Side-chain replacements in a minibinder against a KTSC domain protein

A tyrosine in a loop, just beyond a helix bearing two more aromatic rings, marked the binding site on the target, a KTSC domain-containing protein from an Acidobacteriota bacterium.

Target sequence: MRLGTVTGSSLIKKVGFLGSQASQGTLRIEFYDTTLDFQKVPYQILRGLVTAKDKSAYYFKHIYGKFDYKEI

Starting minibinder, 83 residues: QSPARRLLRELRGESARKVGPILHRFLQNMNGSASNGLTEEQVRENIKILRRVVEEAPENSPAARVLREVAEALEERLEDELA

In silico complex, binder last:
């Protein structure tokens, strides 16, 4: 899984996605002290996170506590 | 001690860039280690704690700013989920 560095967030360092645009996939979010793999995440969630001006707000609004995850 | 006081203690003396990771870990521990979604009640409790910390934080604290932004995000989420 390739991770892209994001800017404009004090919380999120890198994001990555394994899956297709037409389906659900694994969304990997690298925080500064831990990395979580969120399971069965729709691709549009990744798109929203990448395009959001406030990525921390997007994370808490749309991702936090909404998808199962594994800590890496 | 109250959850708000515990969070304030963890944030004392920390740089702004550490606030997010500390908060994220604190909320995960408070809401449980399970990978399940949060209930509406848990989200409301998270908001309550964050708002209390913001009220008690030192003036112009970097932590208070980050926590206010997180609380606002959670409030918007609740508003979107409730008619």

Every structure and outcome described here came from a model's prediction, and none from an experiment.

In the starting complex that tyrosine, target Tyr64, met binder Leu27, Asn31 and Leu38. The binder's second helix also reached target Phe31, Tyr32, Tyr59 and Tyr69, while its fourth helix lay along target Ala57, Phe60, Lys61 and Lys66. Each variant was made from the running best, initially the starting design.

Variant 1. Binder Asn46, in the third helix, grazed target Tyr64 and was changed to Asp. With this replacement, the binder ended up binding worse in the prediction. No reliable pose emerged, but a negative charge may have been poorly tolerated beside the aromatic ring.

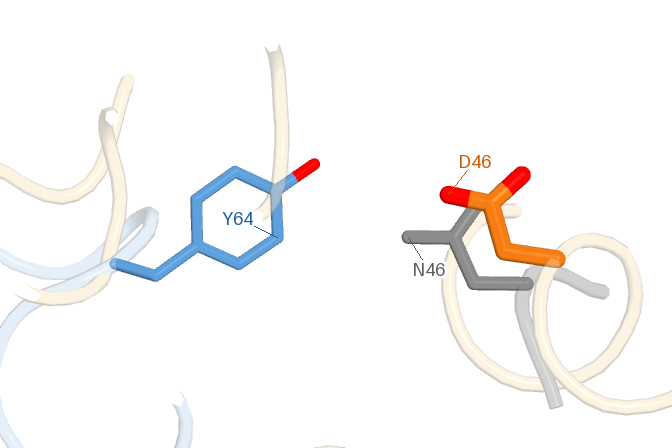
Binder Asn46 to Asp, overlaid on the earlier pose near target Tyr64, with the old side chain gray, the new one orange and target residues blue. Dashes in these pictures mark polar contacts in a single prediction; the text goes by what most predictions agree on, which may be fewer bonds.

Variant 2. Binder Leu74, in the fourth helix, rested against target Phe60 and was shortened to Ala. The binder with Ala74 was predicted to underperform the running best. Its placement was uncertain; a lone methyl group probably covered too little of the ring.

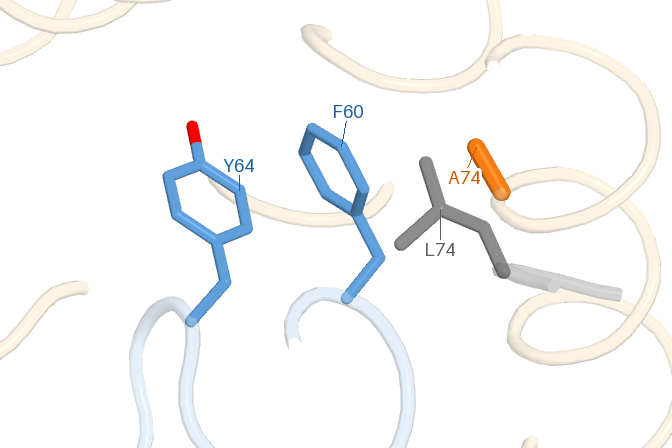
Binder Leu74 to Ala, with target Phe60 and Tyr64.

Variant 3. Binder Arg77 to Tyr replaced a fourth-helix residue that hydrogen-bonded to the backbone of target Phe60 and Tyr64 and lay against Lys61 and Lys66, close to the latter's positive charge. The replacement appeared to impair predicted binding. The new contacts could not be established, though a rigid ring may have fitted badly so near the target backbone.

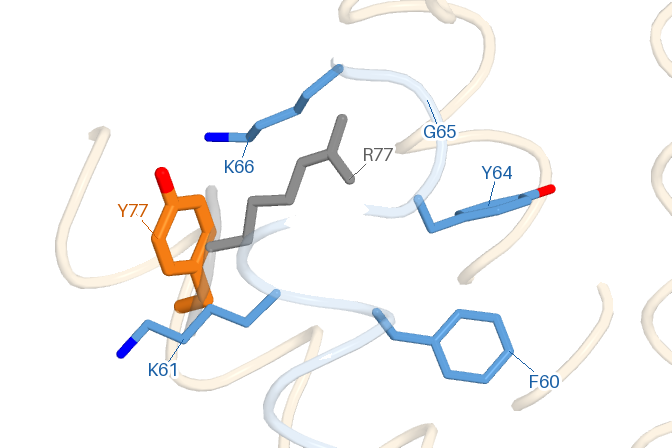
Binder Arg77 to Tyr, overlaid on the earlier pose, with target Phe60, Lys61, Tyr64 and Lys66.

Variant 4. Binder Gln28, in the second helix, hydrogen-bonded to target Tyr69 and was changed to Arg. The binder ended up with better predicted binding and became the running best. Arg28 only brushed target Asp33, Thr34, Leu36, Tyr69 and Glu71, while binder His24 gained contact with target Phe60. A long, positive side chain plausibly suited the two acidic neighbours.

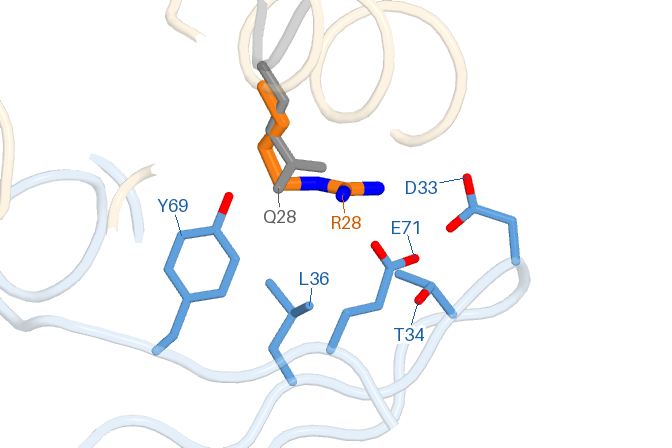
Binder Gln28 to Arg, with target Asp33, Leu36, Tyr69 and Glu71.

Variant 5. Binder Gly20, in the second helix, scarcely reached target Leu11 and was changed to Ser. The binder with Ser20 roughly matched the running best in predicted binding, so Gly was kept. Serine settled against Leu11, but contacts elsewhere were lost, including that of binder Ala73 with target Ala57. The gains and losses may have cancelled.

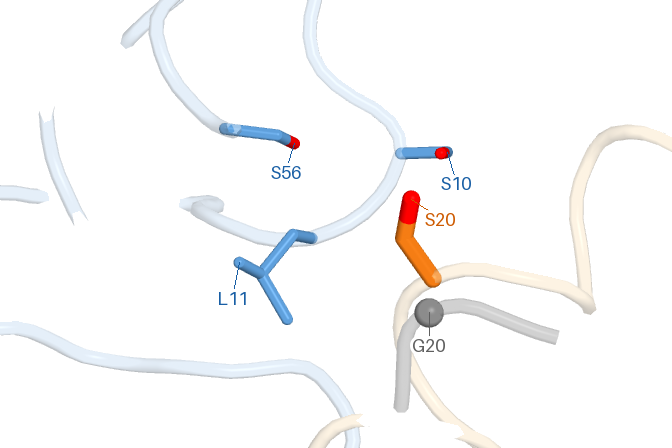
Binder Gly20 to Ser, with target Ser10, Leu11 and Ser56.

Variant 6. Binder Asn31 to Gln lengthened a second-helix side chain that hydrogen-bonded to target Tyr64. The replacement appeared to weaken modelled binding, and no dependable pose was found. The extra methylene probably carried the amide out of position for that bond.

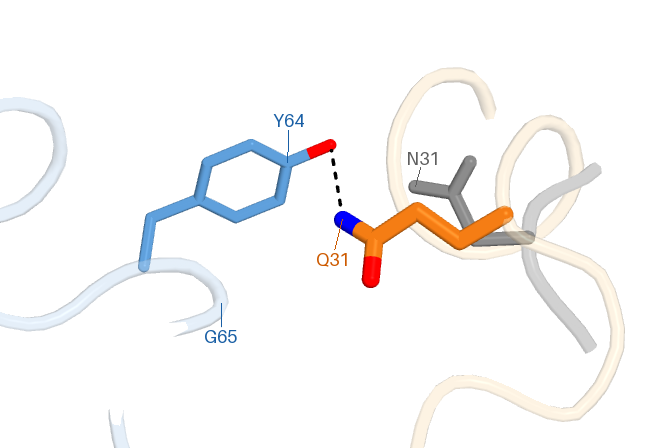
Binder Asn31 to Gln, with target Tyr64 and Gly65.

Variant 7. Binder Leu74, by now touching both target Phe60 and Tyr64, was changed to Met. Predicted binding ended up far worse, and the arrangement of the complex was unclear. Together with the alanine result, this suggested that the two rings needed leucine's branched shape as well as its hydrophobicity.

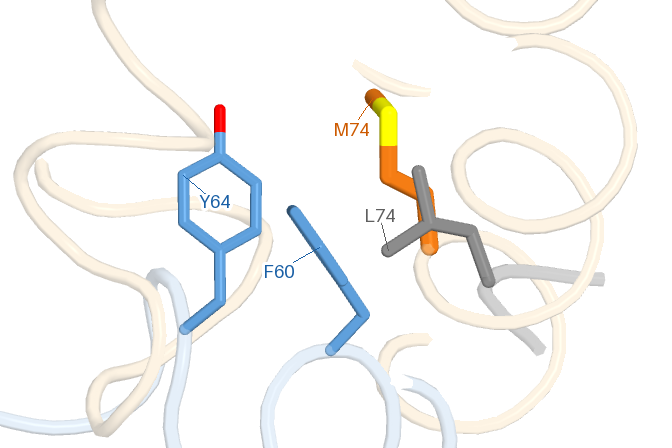
Binder Leu74 to Met, overlaid on the earlier pose, with target Phe60 and Tyr64.

Variant 8. Binder Pro21 to Met, Leu38 to Tyr and Glu69 to Gln came together. Pro21, in the second helix, skimmed target Ser10, Leu11 and Asp33; loop residue Leu38 lay against target Tyr64 and Gly65, sharing a backbone hydrogen bond with Gly65; and Glu69, in the fourth helix, sat near the like charge of target Asp54. The binder with all three was predicted to outbind the running best and took its place. Met21 leaned on target Asp33, Tyr38 kept leucine's contacts and added a hydrogen bond to target Tyr69, and Gln69 made no lasting contact. Added packing, the new bond and reduced repulsion could each have helped, but none was tested alone.

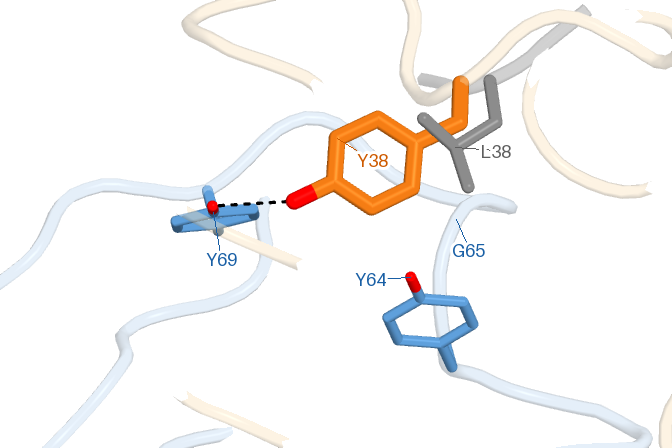
Binder Leu38 to Tyr, with target Tyr64, Gly65 and Tyr69.

Variant 9. Binder Ser35 to Lys, Arg77 to Leu and Asp80 to Arg were combined. Loop residue Ser35 grazed target Asp68, Arg77 bonded to the target backbone, and Asp80, in the fourth helix, formed a salt bridge with target Lys61. The set appeared to impair predicted binding severely, leaving no trustworthy pose. Turning the partner of Lys61 positive was one plausible cause, although the effects could not be separated.

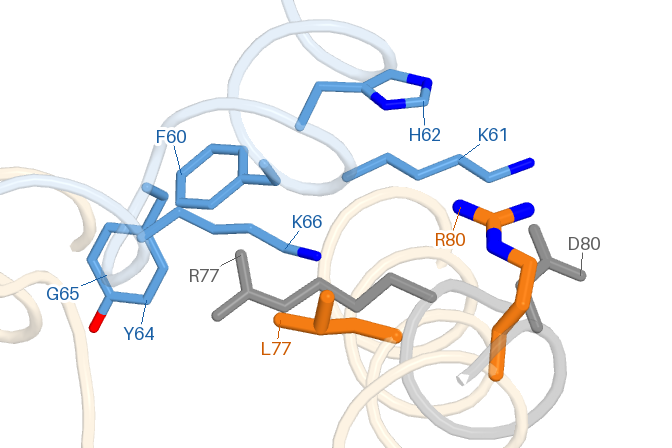
Binder Arg77 to Leu and Asp80 to Arg, overlaid on the earlier pose, with target Phe60, Lys61, Tyr64 and Lys66.

Variant 10. Binder His24 to Phe accompanied Leu74 to Ile and Arg77 to His. His24, in the second helix, nestled among target Phe31, Tyr59, Phe60 and Tyr64 and hydrogen-bonded to Tyr59; the other two residues also met Phe60 and Tyr64. This binder ended up binding far worse in the computation and could not be placed reliably. Phenylalanine could not supply histidine's hydrogen bond, which may have mattered, but either fourth-helix replacement could also have been responsible.

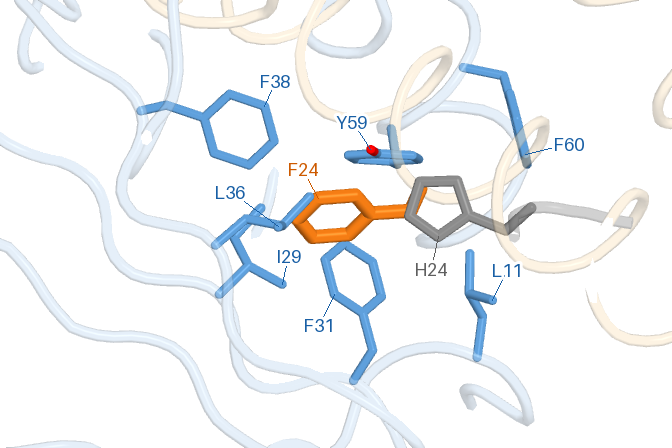
Binder His24 to Phe, overlaid on the earlier pose, with target Leu11, Phe31, Tyr59 and Phe60.

Variant 11. Binder Met21 to Arg, Leu74 to Phe and Arg77 to Phe altered one residue touching target Asp33 and two touching target Phe60 and Tyr64. The binder with these replacements fell far below the running best in predicted binding. Its contacts remained unresolved. Two added rings may have crowded the target's aromatic patch, though no single replacement could be blamed.

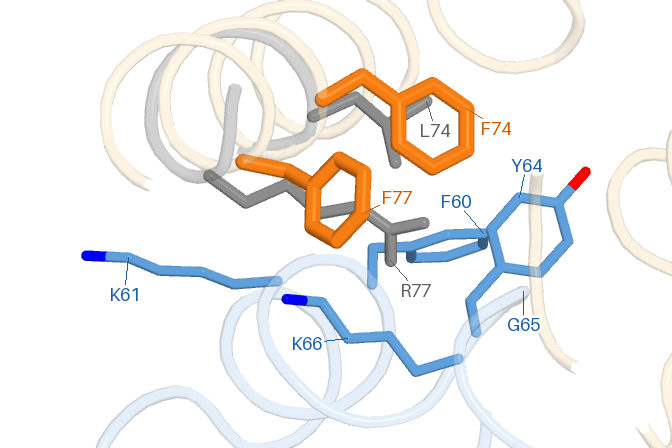
Binder Arg77 to Phe and Leu74 to Phe, overlaid on the earlier pose, with target Phe60, Lys61 and Tyr64.

Variant 12. Binder Arg28, which now lay against target Tyr69 and formed a salt bridge with Glu71, was changed to Ser. The replacement appeared to weaken modelled binding greatly. No convincing pose resulted, but serine presumably lacked both the reach and the charge for those partners.

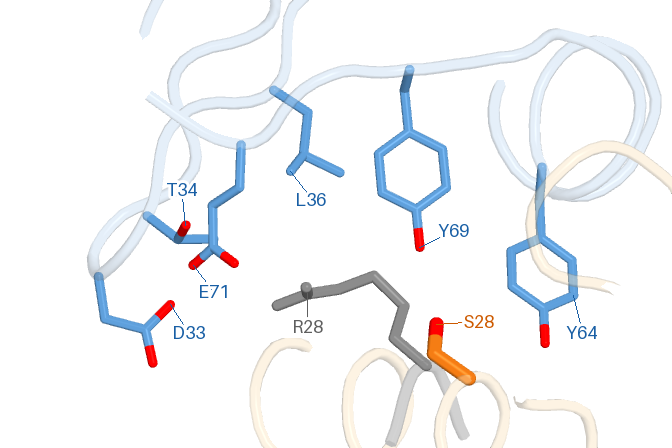
Binder Arg28 to Ser, with target Asp33, Leu36, Tyr69 and Glu71.

Variant 13. Binder Ser35, in light contact with target Asp68, was changed to Arg. The binder ended up binding better in the prediction and became the running best. Arg35 rested against Asp68, and binder Arg28 gained contact with target Leu36. Greater reach and a complementary charge were likely reasons, although no salt bridge to Asp68 was seen.

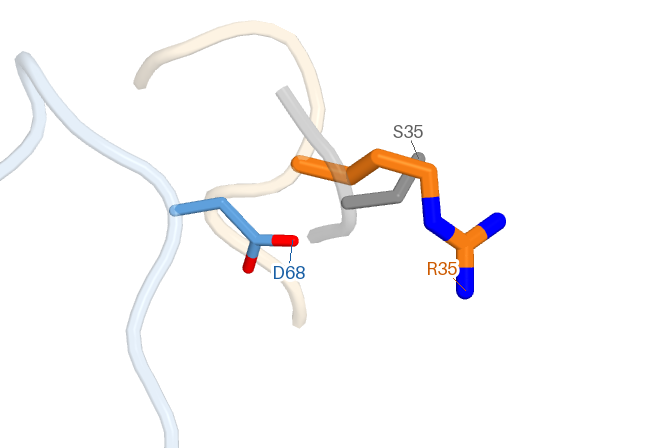
Binder Ser35 to Arg, with target Asp68.

Variant 14. Binder Gly37, a loop residue just brushing target Gly65, was changed to Thr. The binder with Thr37 was predicted to underperform the running best by a wide margin. Threonine pressed against target Gly65, Lys66 and Phe67, and other contacts formed, but target Tyr64 lost its hydrogen bond to binder Asn31 and its packing with binder His24. The branched side chain may have distorted the loop and shifted the neighbouring interface.

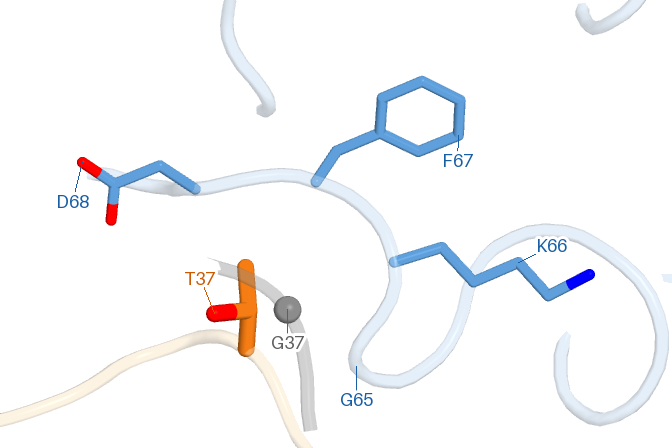
Binder Gly37 to Thr, with target Gly65, Lys66, Phe67 and Asp68.

Variant 15. Binder Gly37 to Pro changed the same residue beside target Gly65. The replacement appeared to impair computed binding. Proline met target Lys66, while binder Ala34 lost contact with target Tyr69. As with threonine, the loop probably needed glycine's small size or backbone freedom more than an added contact.

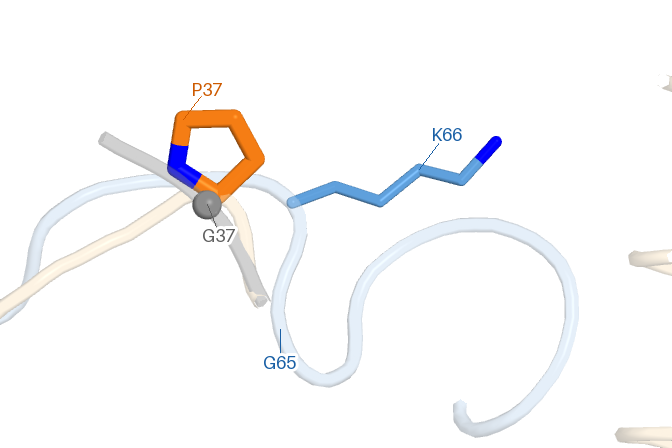
Binder Gly37 to Pro, with target Gly65 and Lys66.

Variant 16. Binder Arg77, still bonded to the backbone of target Phe60 and Tyr64 and close to Lys66, was changed to Ser. Predicted binding ended up about as good as before, and Arg was kept. Serine touched target Lys61 and made a backbone hydrogen bond with Lys66. That bond and relief from charge repulsion may have offset the lost arginine contacts, without the bulk that tyrosine had brought.

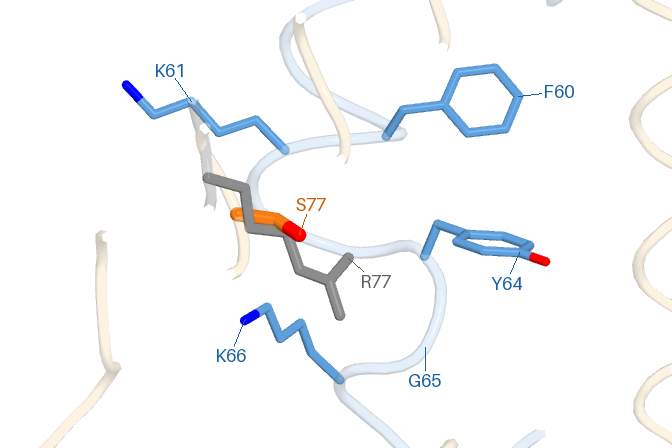
Binder Arg77 to Ser, with target Phe60, Lys61, Tyr64 and Lys66.

Variant 17. Binder Arg25, in the second helix, formed a salt bridge with target Asp33 and was changed to Asp. The binder with Asp25 trailed far behind the running best in predicted binding. Its pose was uncertain, but the charge reversal probably turned attraction into repulsion.

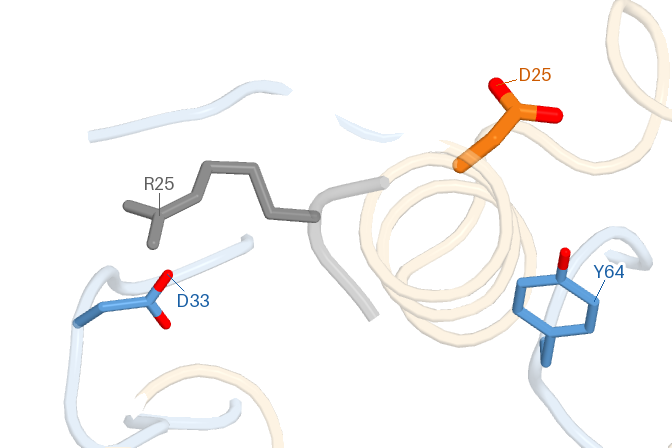
Binder Arg25 to Asp, overlaid on the earlier pose, with target Asp33 and Tyr64.

Variant 18. Binder Gly20 to Ser, Asn36 to Gly and Gly37 to Pro were combined. Gly20 and Gly37 grazed target Leu11 and Gly65 respectively, and loop residue Asn36 had no consistent partner. The combination appeared to impair modelled binding severely. Ser20 only skimmed target Ser10 and Leu11, Gly36 brushed target Phe67 and Asp68, and Pro37 again met target Lys66. Binder His24 lost its packing with target Tyr64, as did binder Ala34 with target Tyr69. Alone, Ser20 had been neutral and Pro37 less harmful, so Gly36 or the combination itself probably added to the damage.

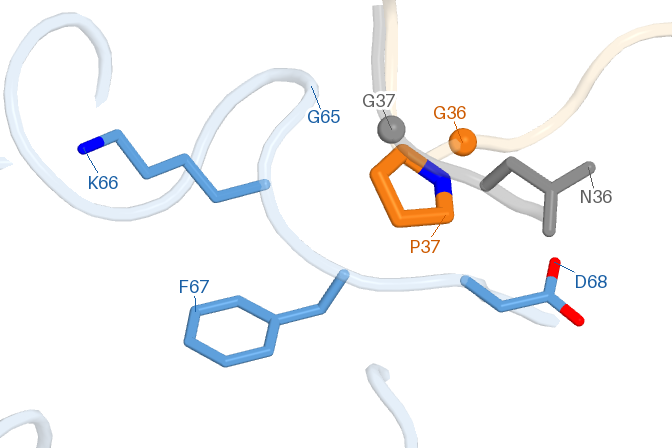
Binder Gly37 to Pro and Asn36 to Gly, with target Gly65, Lys66, Phe67 and Asp68.

The overall best was variant 13, which carried Pro21 to Met, Gln28 to Arg, Ser35 to Arg, Leu38 to Tyr and Glu69 to Gln. It was predicted to bind far better than the starting design, and its interface was modelled with confidence.

Final sequence: QSPARRLLRELRGESARKVGMILHRFLRNMNGSARNGYTEEQVRENIKILRRVVEEAPENSPAARVLRQVAEALEERLEDELA

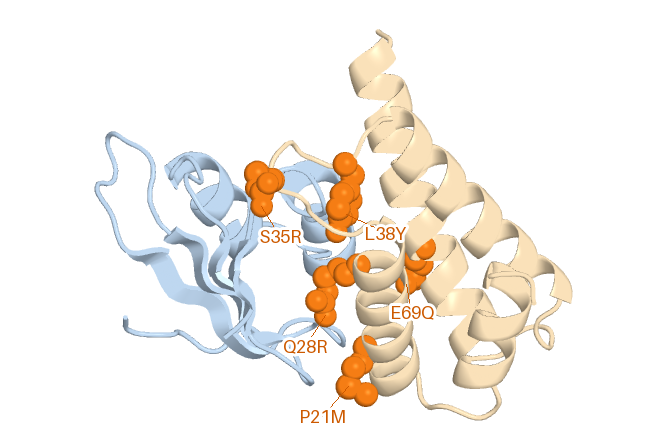
The whole final complex, with the target pale blue, the binder pale orange and the side chains that differ from the start as orange spheres.

The predictions favored a close fit around target Tyr59, Phe60 and Tyr64. On the binder, this meant leucine at 74 against the rings and asparagines at 31 and 46 hydrogen-bonding to Tyr64. Binder His24 and Tyr38 completed that core, although neither position was changed alone.

Around the core, the predictions favored complementary charges: binder Arg25, Arg28 and Arg35 facing target Asp33, Glu71 and Asp68 respectively. On the fourth helix, binder Glu76 and Asp80 paired with target Lys61, and binder Glu81 with target Lys66, though these pairs were not tested individually. Binder position 77 accepted arginine or serine, and position 37 did best as glycine.

The binder changes to avoid, according to the predictions, were shrinking or reshaping Leu74, lengthening Asn31, shortening Arg28, placing an acid at 25 or 46, putting a bulky ring such as tyrosine at 77, and stiffening the loop at 37, even where that added contacts.